The target is a pentapeptide repeat-containing protein from the cyanobacterium Crocosphaera, possibly a single domain of it. Proteins of this family stack short repeats into a long, regular coil.

Target sequence: MLKLRLRELKQRYALGARNFTYADLSDLDLSGLNLENVNFEGTNLQNSNLQGTNLEKANLKGANLTNCNLYRANFYQADLSYGNLIYSNLKEANFHCTLIKNACLDYGCLERTDFSEAYLRNVSVEGTHFIRTDLTDSTLIDVNLSRAYLSSIYYTKLTKLYNCFQPEIISDDFFDNMSKHIKSGL

The binder is a 68-residue miniprotein with strands and a long helix, helix 1, near its C-terminal end.

Starting design: GLRYRIEVKKLPDDDDDDPDTVKFLVTITVEDDDGNEEEIEYILELPAPQKSEQTANIIAFIVAVKNN

Predicted structure:
């Protein structure tokens, strides 16, 4: 896997190249670039600055995005399945309509991150901070939220959660008997 | 349609409270298509030695989505 220089990436993309699979793009400042429709499958982006980068419809399957600055990055309709985003700053990032399967978001910051209409399955979120995170119309399957920090989550009646809580001390019938634990202040 | 935001806050202990539980205020803000907001509040009680505000946030969110 050869280290790709920023200037070479920009020149090739401007000439219409889109295939950068398995490239080494680590430790680069890619901030603000337009990289829509890029194929970054298996790409090493570790420690890179992707602030405000446009990755709309990008193929990021198996990409290494550990310790990235993804503040306000645009992943609209991207595929991050098998991605590694451990320690990444995703504050205000756009994951609208994103596909994320078998990925790791551990120790990430999702403050004001837009996951509306996203599909998340088997995604690790240990130590991940969901603060004012938008889960409008999203589907989360096998995302163990009990290992994350949640505050001020947005959702709708179309938001779906399947197998997203595994309490060690709360019985299996807890959710069926919630009236014992809820006192309305209406 | 309607969009919801859920918030949870731990309440202080009360001398009359069951010492085996901790109380949380759950606030659900309901926003309509015009941006008008209303709040619904209720008390969530969880078993001690429980549960951080973190756990209460998760439980309240899952319950709110399931009851939607």

The site lies toward the target's C-terminal end. Binder strand 1 runs beside target residues Ser152 to Thr156, with Asp134 close by. Binder helix 1 lies over a largely greasy surface that includes Leu145, Leu150, Phe165, Phe175 and Met178, and strand 3 faces the tail from Met178 to Leu186. All the structures and binding outcomes described here are computed predictions; none has been measured.

Each variant is compared with the parent sequence, meaning the best design so far. At the outset, that is the starting design.

### Variant 1: both strands and the helix

Could R5L/I6T/I40R/A64L help the binder attach to the target better than before?

No, it is predicted to attach less well, so the parent sequence stays. In strand 1, the parent's Arg5 lies against Ser152 and Tyr154 and hydrogen-bonds to Tyr154; Leu5 keeps only backbone pairing, with Ser152 and Ile153. Thr6 loses Ile6's backbone bonds and its contact with Tyr155. In strand 3, Arg40 no longer reaches Leu186, while Leu64 in the helix still meets Tyr155. Nearby, Arg3 loses its salt bridge with Asp134, and that lost charge pair may be part of the cost.

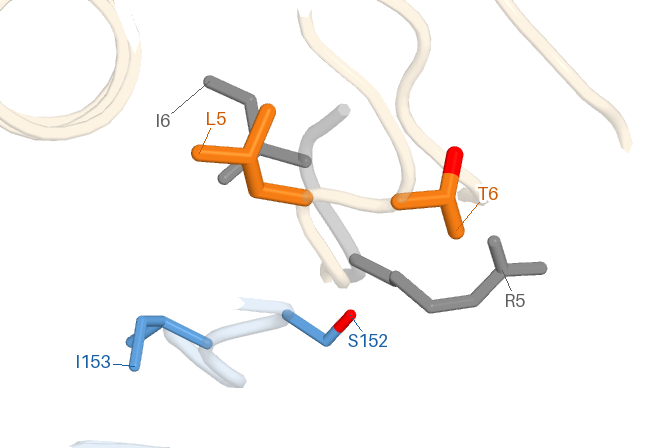
R5L and I6T beside target residues Ser152 and Ile153, with the old side chains gray, the new ones orange, the target's residues blue, and the old binder laid onto the new pose. These views use one predicted model apiece and draw its polar contacts as dashes; the discussion ignores those that don't recur across predictions.

### Variant 2: strand 2 and the helix

Does I28D/N57Q raise, lower or preserve binding to the target?

It is predicted to lower it, and the parent sequence is kept. Ile28, in strand 2, only grazes Tyr155, whereas Asp28 hydrogen-bonds to it. On helix 1, Asn57 rests on Leu150; Gln57 instead bonds to the backbone of Gln166 and touches Ile170. The binder also sits differently on the target. Individual contacts therefore can't be compared one for one, and the new hydrogen bonds don't explain the weaker result.

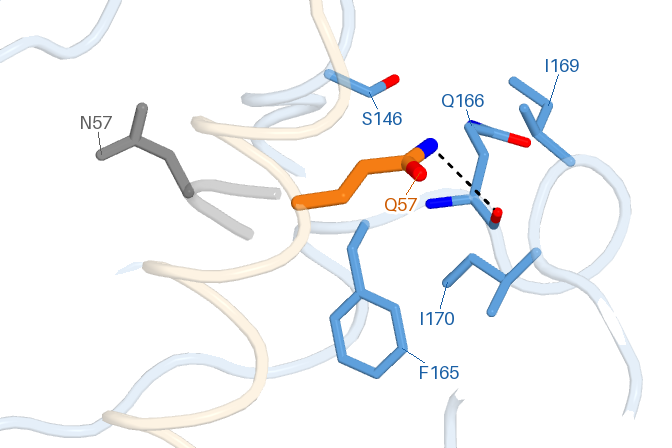
N57Q near target residues Ser146, Phe165, Gln166, Ile169 and Ile170, with the old binder laid onto the new pose.

### Variant 3: strand 3 and the loop after it

After E45Y/K51Y, how well does this binder bind?

Probably better than before, so both mutations carry forward into a new parent sequence. Glu45, in strand 3, has no lasting contact with the target. Tyr45 lies against His181 and Lys183, and its backbone hydrogen-bonds with His181. In the loop, Lys51 merely brushes Ile169, while the side chain of Tyr51 bonds to that residue's backbone. A plausible reason is that tyrosine's broad aromatic ring covers more of the target here, though the two mutations aren't tested apart.

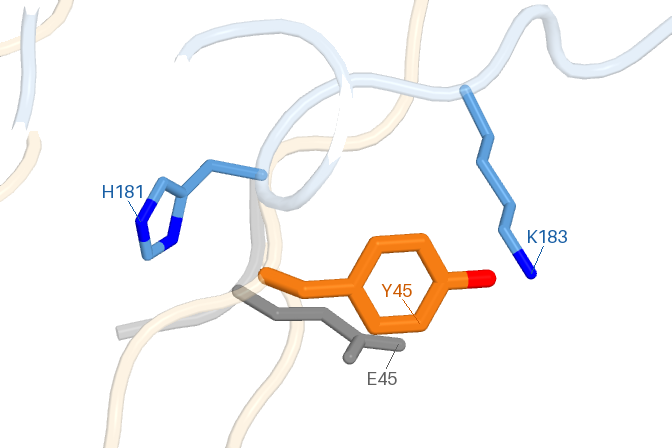
E45Y beside target residues His181 and Lys183.

### Variant 4: four positions along the helix

Can I order Q54K/I58L/V63Y/K66R without worrying about losing binding?

Yes, binding is predicted to improve, and all four mutations join the parent sequence. Lys54 keeps Gln54's contact with Tyr149. Leu58 stays on Leu145 and Ser146 but gives up Leu150. Tyr63 reaches Phe175 and Ile182 as well as Met178, the only one of the three that Val63 touches. Arg66 still meets Phe175, adds Phe165 and forms a salt bridge with Asp172. The larger side chain at 63 and the charge pair at 66 probably help, but the gain belongs to the group.

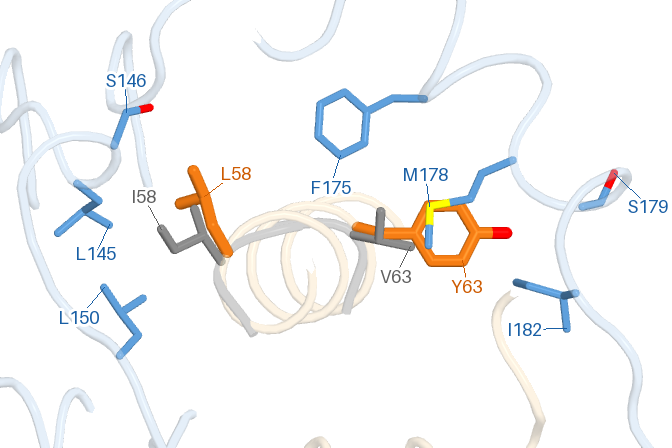
I58L and V63Y near target residues Leu145, Ser146, Leu150, Phe175, Met178, Ser179 and Ile182.

### Variant 5: strands 1 and 2, and the helix

What happens to binding in the Y4N/R5F/L25I/I62L variant?

It likely goes down, and the parent sequence is unchanged. In strand 1, Asn4 keeps Tyr4's backbone pairing with Tyr155 but loses contact with Thr156. Phe5 still covers Ser152 and Tyr154, without Arg5's hydrogen bond to Tyr154. Position 25, in strand 2, hardly meets the target either way, and Leu62 keeps Ile62's contacts with Phe165 and Phe175. One likely cost is the swap of a large aromatic side chain for a small polar one at position 4.

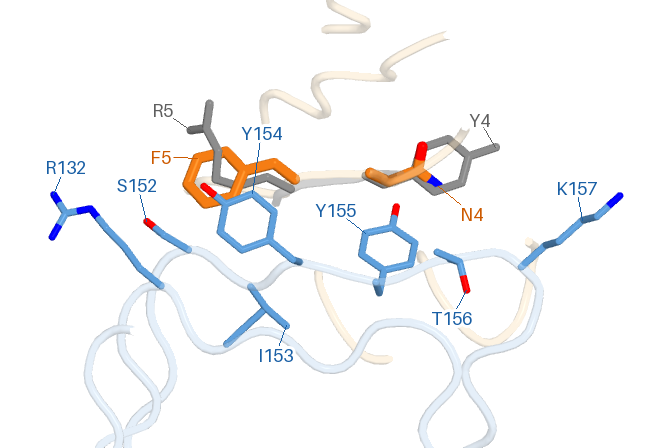
Y4N and R5F near target residues Arg132, Ser152, Ile153, Tyr154, Tyr155, Thr156 and Lys157.

### Variant 6: two neighbors late in the helix

Would Y63E/R66L leave the binder holding the target better than before?

No, it is predicted to hold less well, so Tyr63 and Arg66 remain. Tyr63 touches Phe175, Met178 and Ile182; Glu63 loses Phe175. Arg66 lies against Phe165 and Phe175 and pairs with Asp172, while Leu66 does little more than graze Leu161. Leucine is greasy enough for the phenylalanines but cannot make the salt bridge, which may account for part of the drop.

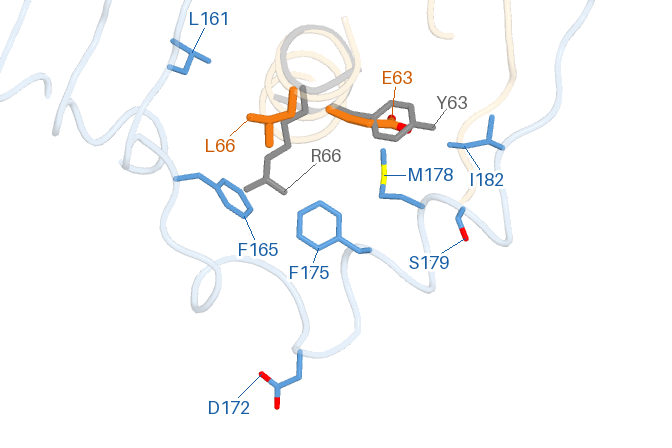
Y63E and R66L near target residues Leu161, Phe165, Asp172, Phe175, Met178, Ser179 and Ile182.

### Variant 7: strand 3 and the middle of the helix

Does L44D/F61Y raise, lower or preserve binding?

It is predicted to lower it by a wide margin, and neither mutation is kept. In the parent, Leu44 in strand 3 meets Met178 and His181. Phe61, on helix 1, sits among Leu135, Leu145, Leu150, Ile153, Tyr155 and Leu161. With both replaced, the model no longer settles on a trustworthy binding arrangement, so the new contacts can't be read. The likely trouble is polarity, a charge at 44 and a hydroxyl at 61, placed against mostly greasy surroundings.

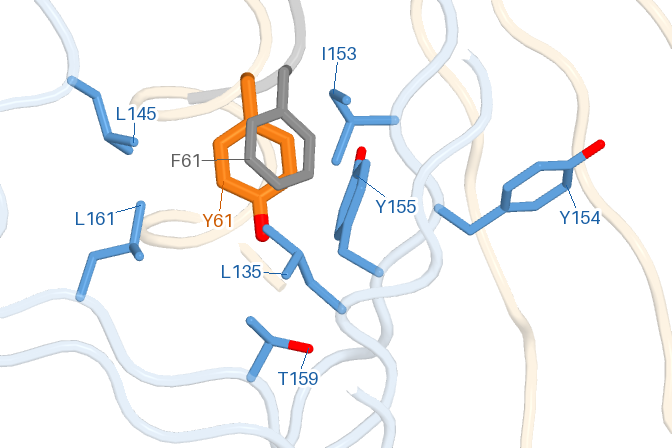
F61Y near target residues Leu135, Leu145, Ile153, Tyr154, Tyr155, Thr159 and Leu161.

### Variant 8: strand 3 and three helix positions

After Y42H/A60S/Y63N/A64L, how well does this binder bind?

Probably far less well than before, leaving the parent sequence in place. In strand 3, Tyr42 meets Ile182 and Ser184; His42 turns to Phe174 and hydrogen-bonds to Asp172. On the helix, Ser60 gains Phe175, Asn63 keeps Phe175 but loses Met178 and Ile182, and Leu64 trades Tyr155 for Phe175 and Met178. The whole binder shifts, and Ile43 loses its backbone bond with Lys183. Asparagine's small, polar side chain is a poor stand-in for Tyr63, which may contribute.

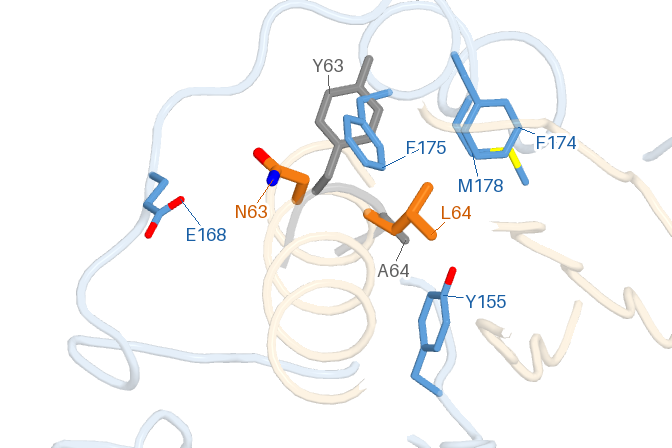
Y63N and A64L near target residues Tyr155, Glu168, Phe174, Phe175 and Met178, with the old binder laid onto the new pose.

### Variant 9: the two ends of the chain

Can I order L2F/N68S without worrying about losing binding?

Yes, binding is expected to hold steady, though with no gain the parent sequence stays. Residue 2, in the opening loop, only skims Thr156 as either leucine or phenylalanine. At the other end, Asn68 touches Tyr155 and Lys157 and hydrogen-bonds to the backbone of Thr156; Ser68 keeps only Lys157. The contacts alone would suggest a loss, so they don't explain the level result.

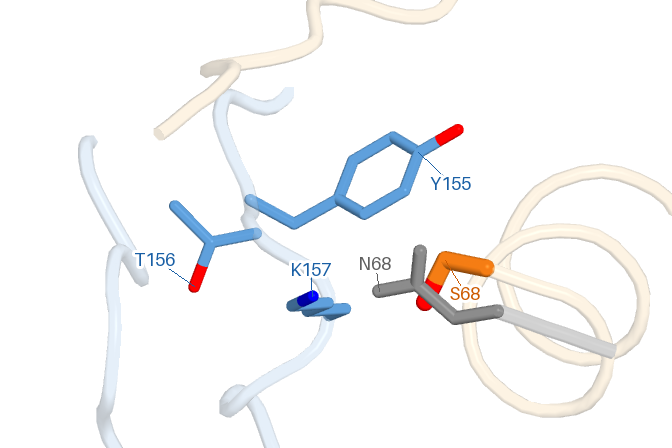
N68S near target residues Tyr155, Thr156 and Lys157.

### Variant 10: strand 3 and the helix

What happens to binding in the I43W/L44S/N57D/A60L variant?

It likely goes down sharply, and none of the four mutations is adopted. In strand 3, Trp43 keeps Ile43's backbone bond with Lys183 but moves from Leu186 to Gly185. Ser44 has only glancing contact with Met178 and His181, where Leu44 sits firmly. On the helix, Asp57 loosens Asn57's hold on Leu150, and position 60 changes little. Arg66 also loses its salt bridge with Asp172. Serine is probably too small and polar to replace Leu44, but the variant can't isolate that effect.

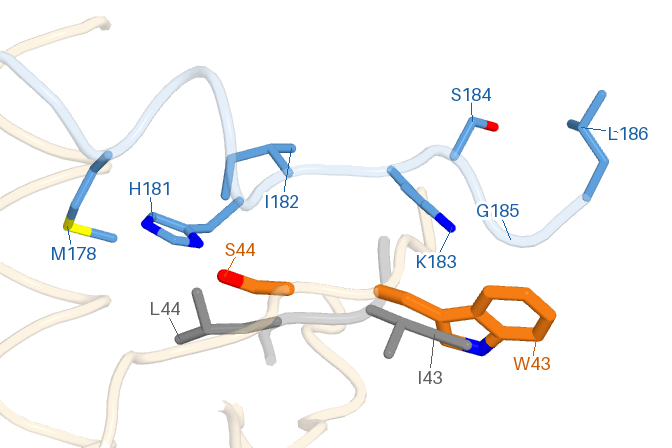
I43W and L44S near target residues Met178, His181, Ile182, Lys183, Ser184, Gly185 and Leu186.

### Variant 11: the helix center

Does the binder attach better than before after F61Y/A64S?

No, it is predicted to attach much less well, so Phe61 and Ala64 are retained. Tyr61 keeps Leu150, Ile153, Tyr155 and Leu161 but loses Leu135 and Leu145. Ser64 still touches Tyr155 and adds a hydrogen bond to it. Elsewhere, Asn68 loses its bond to the backbone of Thr156. Tyrosine's added hydroxyl probably suits this greasy pocket poorly.

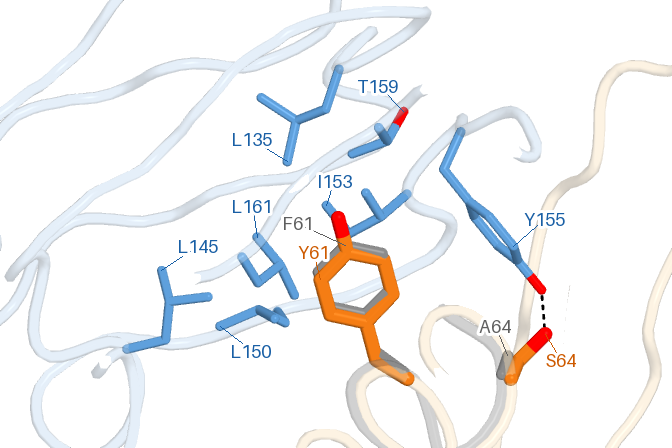
F61Y and A64S near target residues Leu135, Leu145, Leu150, Ile153, Tyr155, Thr159 and Leu161.

### Variant 12: strand 2 and the start of the helix

Does F24Y/T55D raise, lower or preserve binding?

It is predicted to raise it, and both mutations enter the parent sequence. Residue 24, in strand 2, has no lasting target contact before or after. Thr55 skims Ile169, and Asp55 skims Ile169 and Ile170. The visible gains lie elsewhere: Tyr51 now meets Phe174, and Lys54 hydrogen-bonds to the backbone of Ser146. Direct contacts at the mutated positions don't explain the improvement.

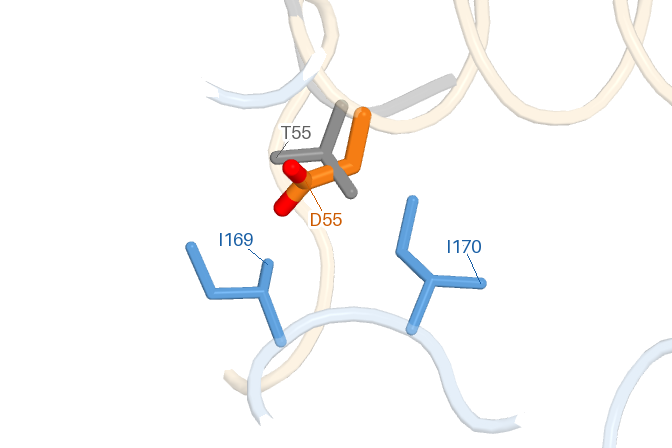
T55D near target residues Ile169 and Ile170.

### Variant 13: strand 1 and the helix

After R3S/I6F/I62A/A64M, how well does this binder bind?

Probably far less well than before, and the parent sequence stands. In strand 1, Arg3 pairs with Asp134 and covers Tyr154 and Thr156; Ser3 only skims Tyr155 and Thr156. Phe6 shifts from Tyr155 to Ile153 and keeps just one of Ile6's two backbone partners, Ser152. On the helix, Ala62 still meets Phe165 and Phe175, while Met64 loosens Ala64's contact with Tyr155. Serine has no charge to pair with Asp134, a likely part of the loss.

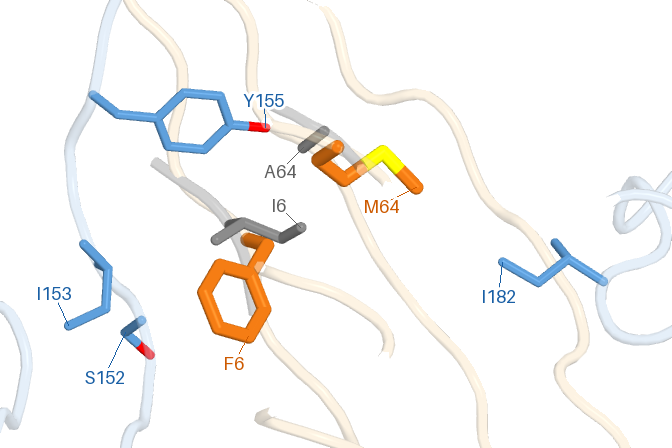
I6F and A64M near target residues Ser152, Ile153, Tyr155 and Ile182.

### Variant 14: strand 3 and three helix positions

Can I order E41Q/L58A/F61Y/R66Q without worrying about losing binding?

No, binding likely drops a long way, and the parent sequence is kept. Gln41, in strand 3, gains Leu186. On the helix, Ala58 swaps Ile170 for Phe165, and Tyr61 keeps most of Phe61's neighbors but loses Leu150. Gln66 only brushes Phe175, without Arg66's salt bridge to Asp172. Glutamine is uncharged and can't replace that pair, which may explain some of the fall.

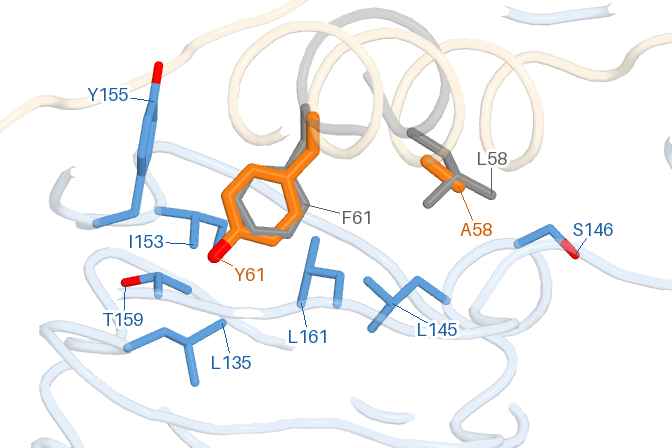
F61Y and L58A near target residues Leu135, Leu145, Ser146, Ile153, Tyr155, Thr159 and Leu161.

### Variant 15: two helix positions

What happens to binding in the F61Y/Y63E variant?

It likely falls steeply, so neither mutation is carried forward. Tyr61 hydrogen-bonds to the backbone of Ser152 and Ile153 and touches Phe165, but loses Leu135, Leu145, Tyr155 and Leu161. Glu63 keeps Phe175 and Met178 and loses Ile182. The new hydrogen bonds evidently don't make up for the change in the model, perhaps because polar groups now replace greasy contact.

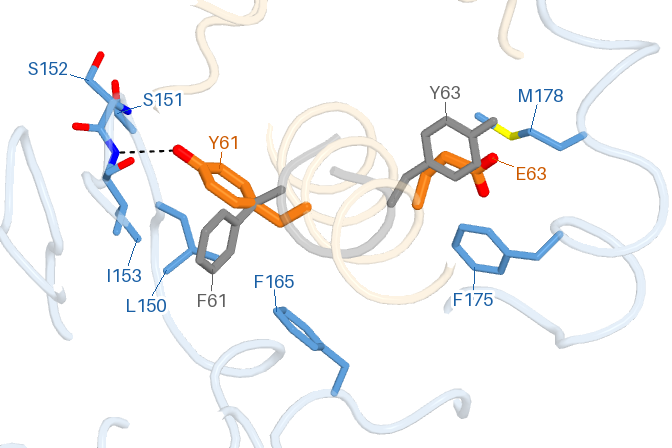
F61Y and Y63E near target residues Leu150, Ser151, Ser152, Ile153, Phe165, Phe175 and Met178.

### The best design and what this target wants

The overall best is the parent sequence set by F24Y/T55D, which also carries E45Y/K51Y and Q54K/I58L/V63Y/K66R. It is predicted to bind far better than the starting design.

Final design: GLRYRIEVKKLPDDDDDDPDTVKYLVTITVEDDDGNEEEIEYILYLPAPQYSEKDANLIAFIYAVRNN

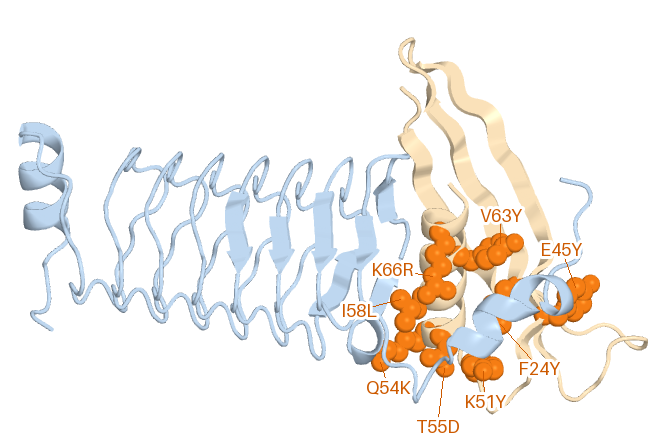
The whole final complex, with the target pale blue, the binder pale orange, and the side chains that differ from the start shown as orange spheres.

The predictions favor a binder whose helix offers a greasy face with a charge near its end. Position 61 is the clearest case: phenylalanine fits among Leu135, Leu145, Leu150, Ile153, Tyr155 and Leu161, and all four variants with tyrosine there fall far behind, though always alongside other mutations. Position 63 favors a large aromatic side chain; glutamate and asparagine appear only in weaker variants. Position 66 favors arginine, which can meet Phe165 and Phe175 while pairing with Asp172. Alanine at 64 looks best left alone, since leucine, serine and methionine all arrive in losing combinations.

On the strands, keep leucine at 44 against Met178 and His181, and avoid aspartate or serine there. Tyrosine at 45, and at 51 in the loop, came in with a predicted gain. Arginine at 3 suits Asp134, and Tyr4 and Ile6 support the pairing along strand 1. The chain ends seem more forgiving, as L2F/N68S costs nothing overall. Above all, avoid putting polar groups into the greasy center, even when they form new hydrogen bonds. Because most mutations were tested in groups, these are leanings rather than proven rules.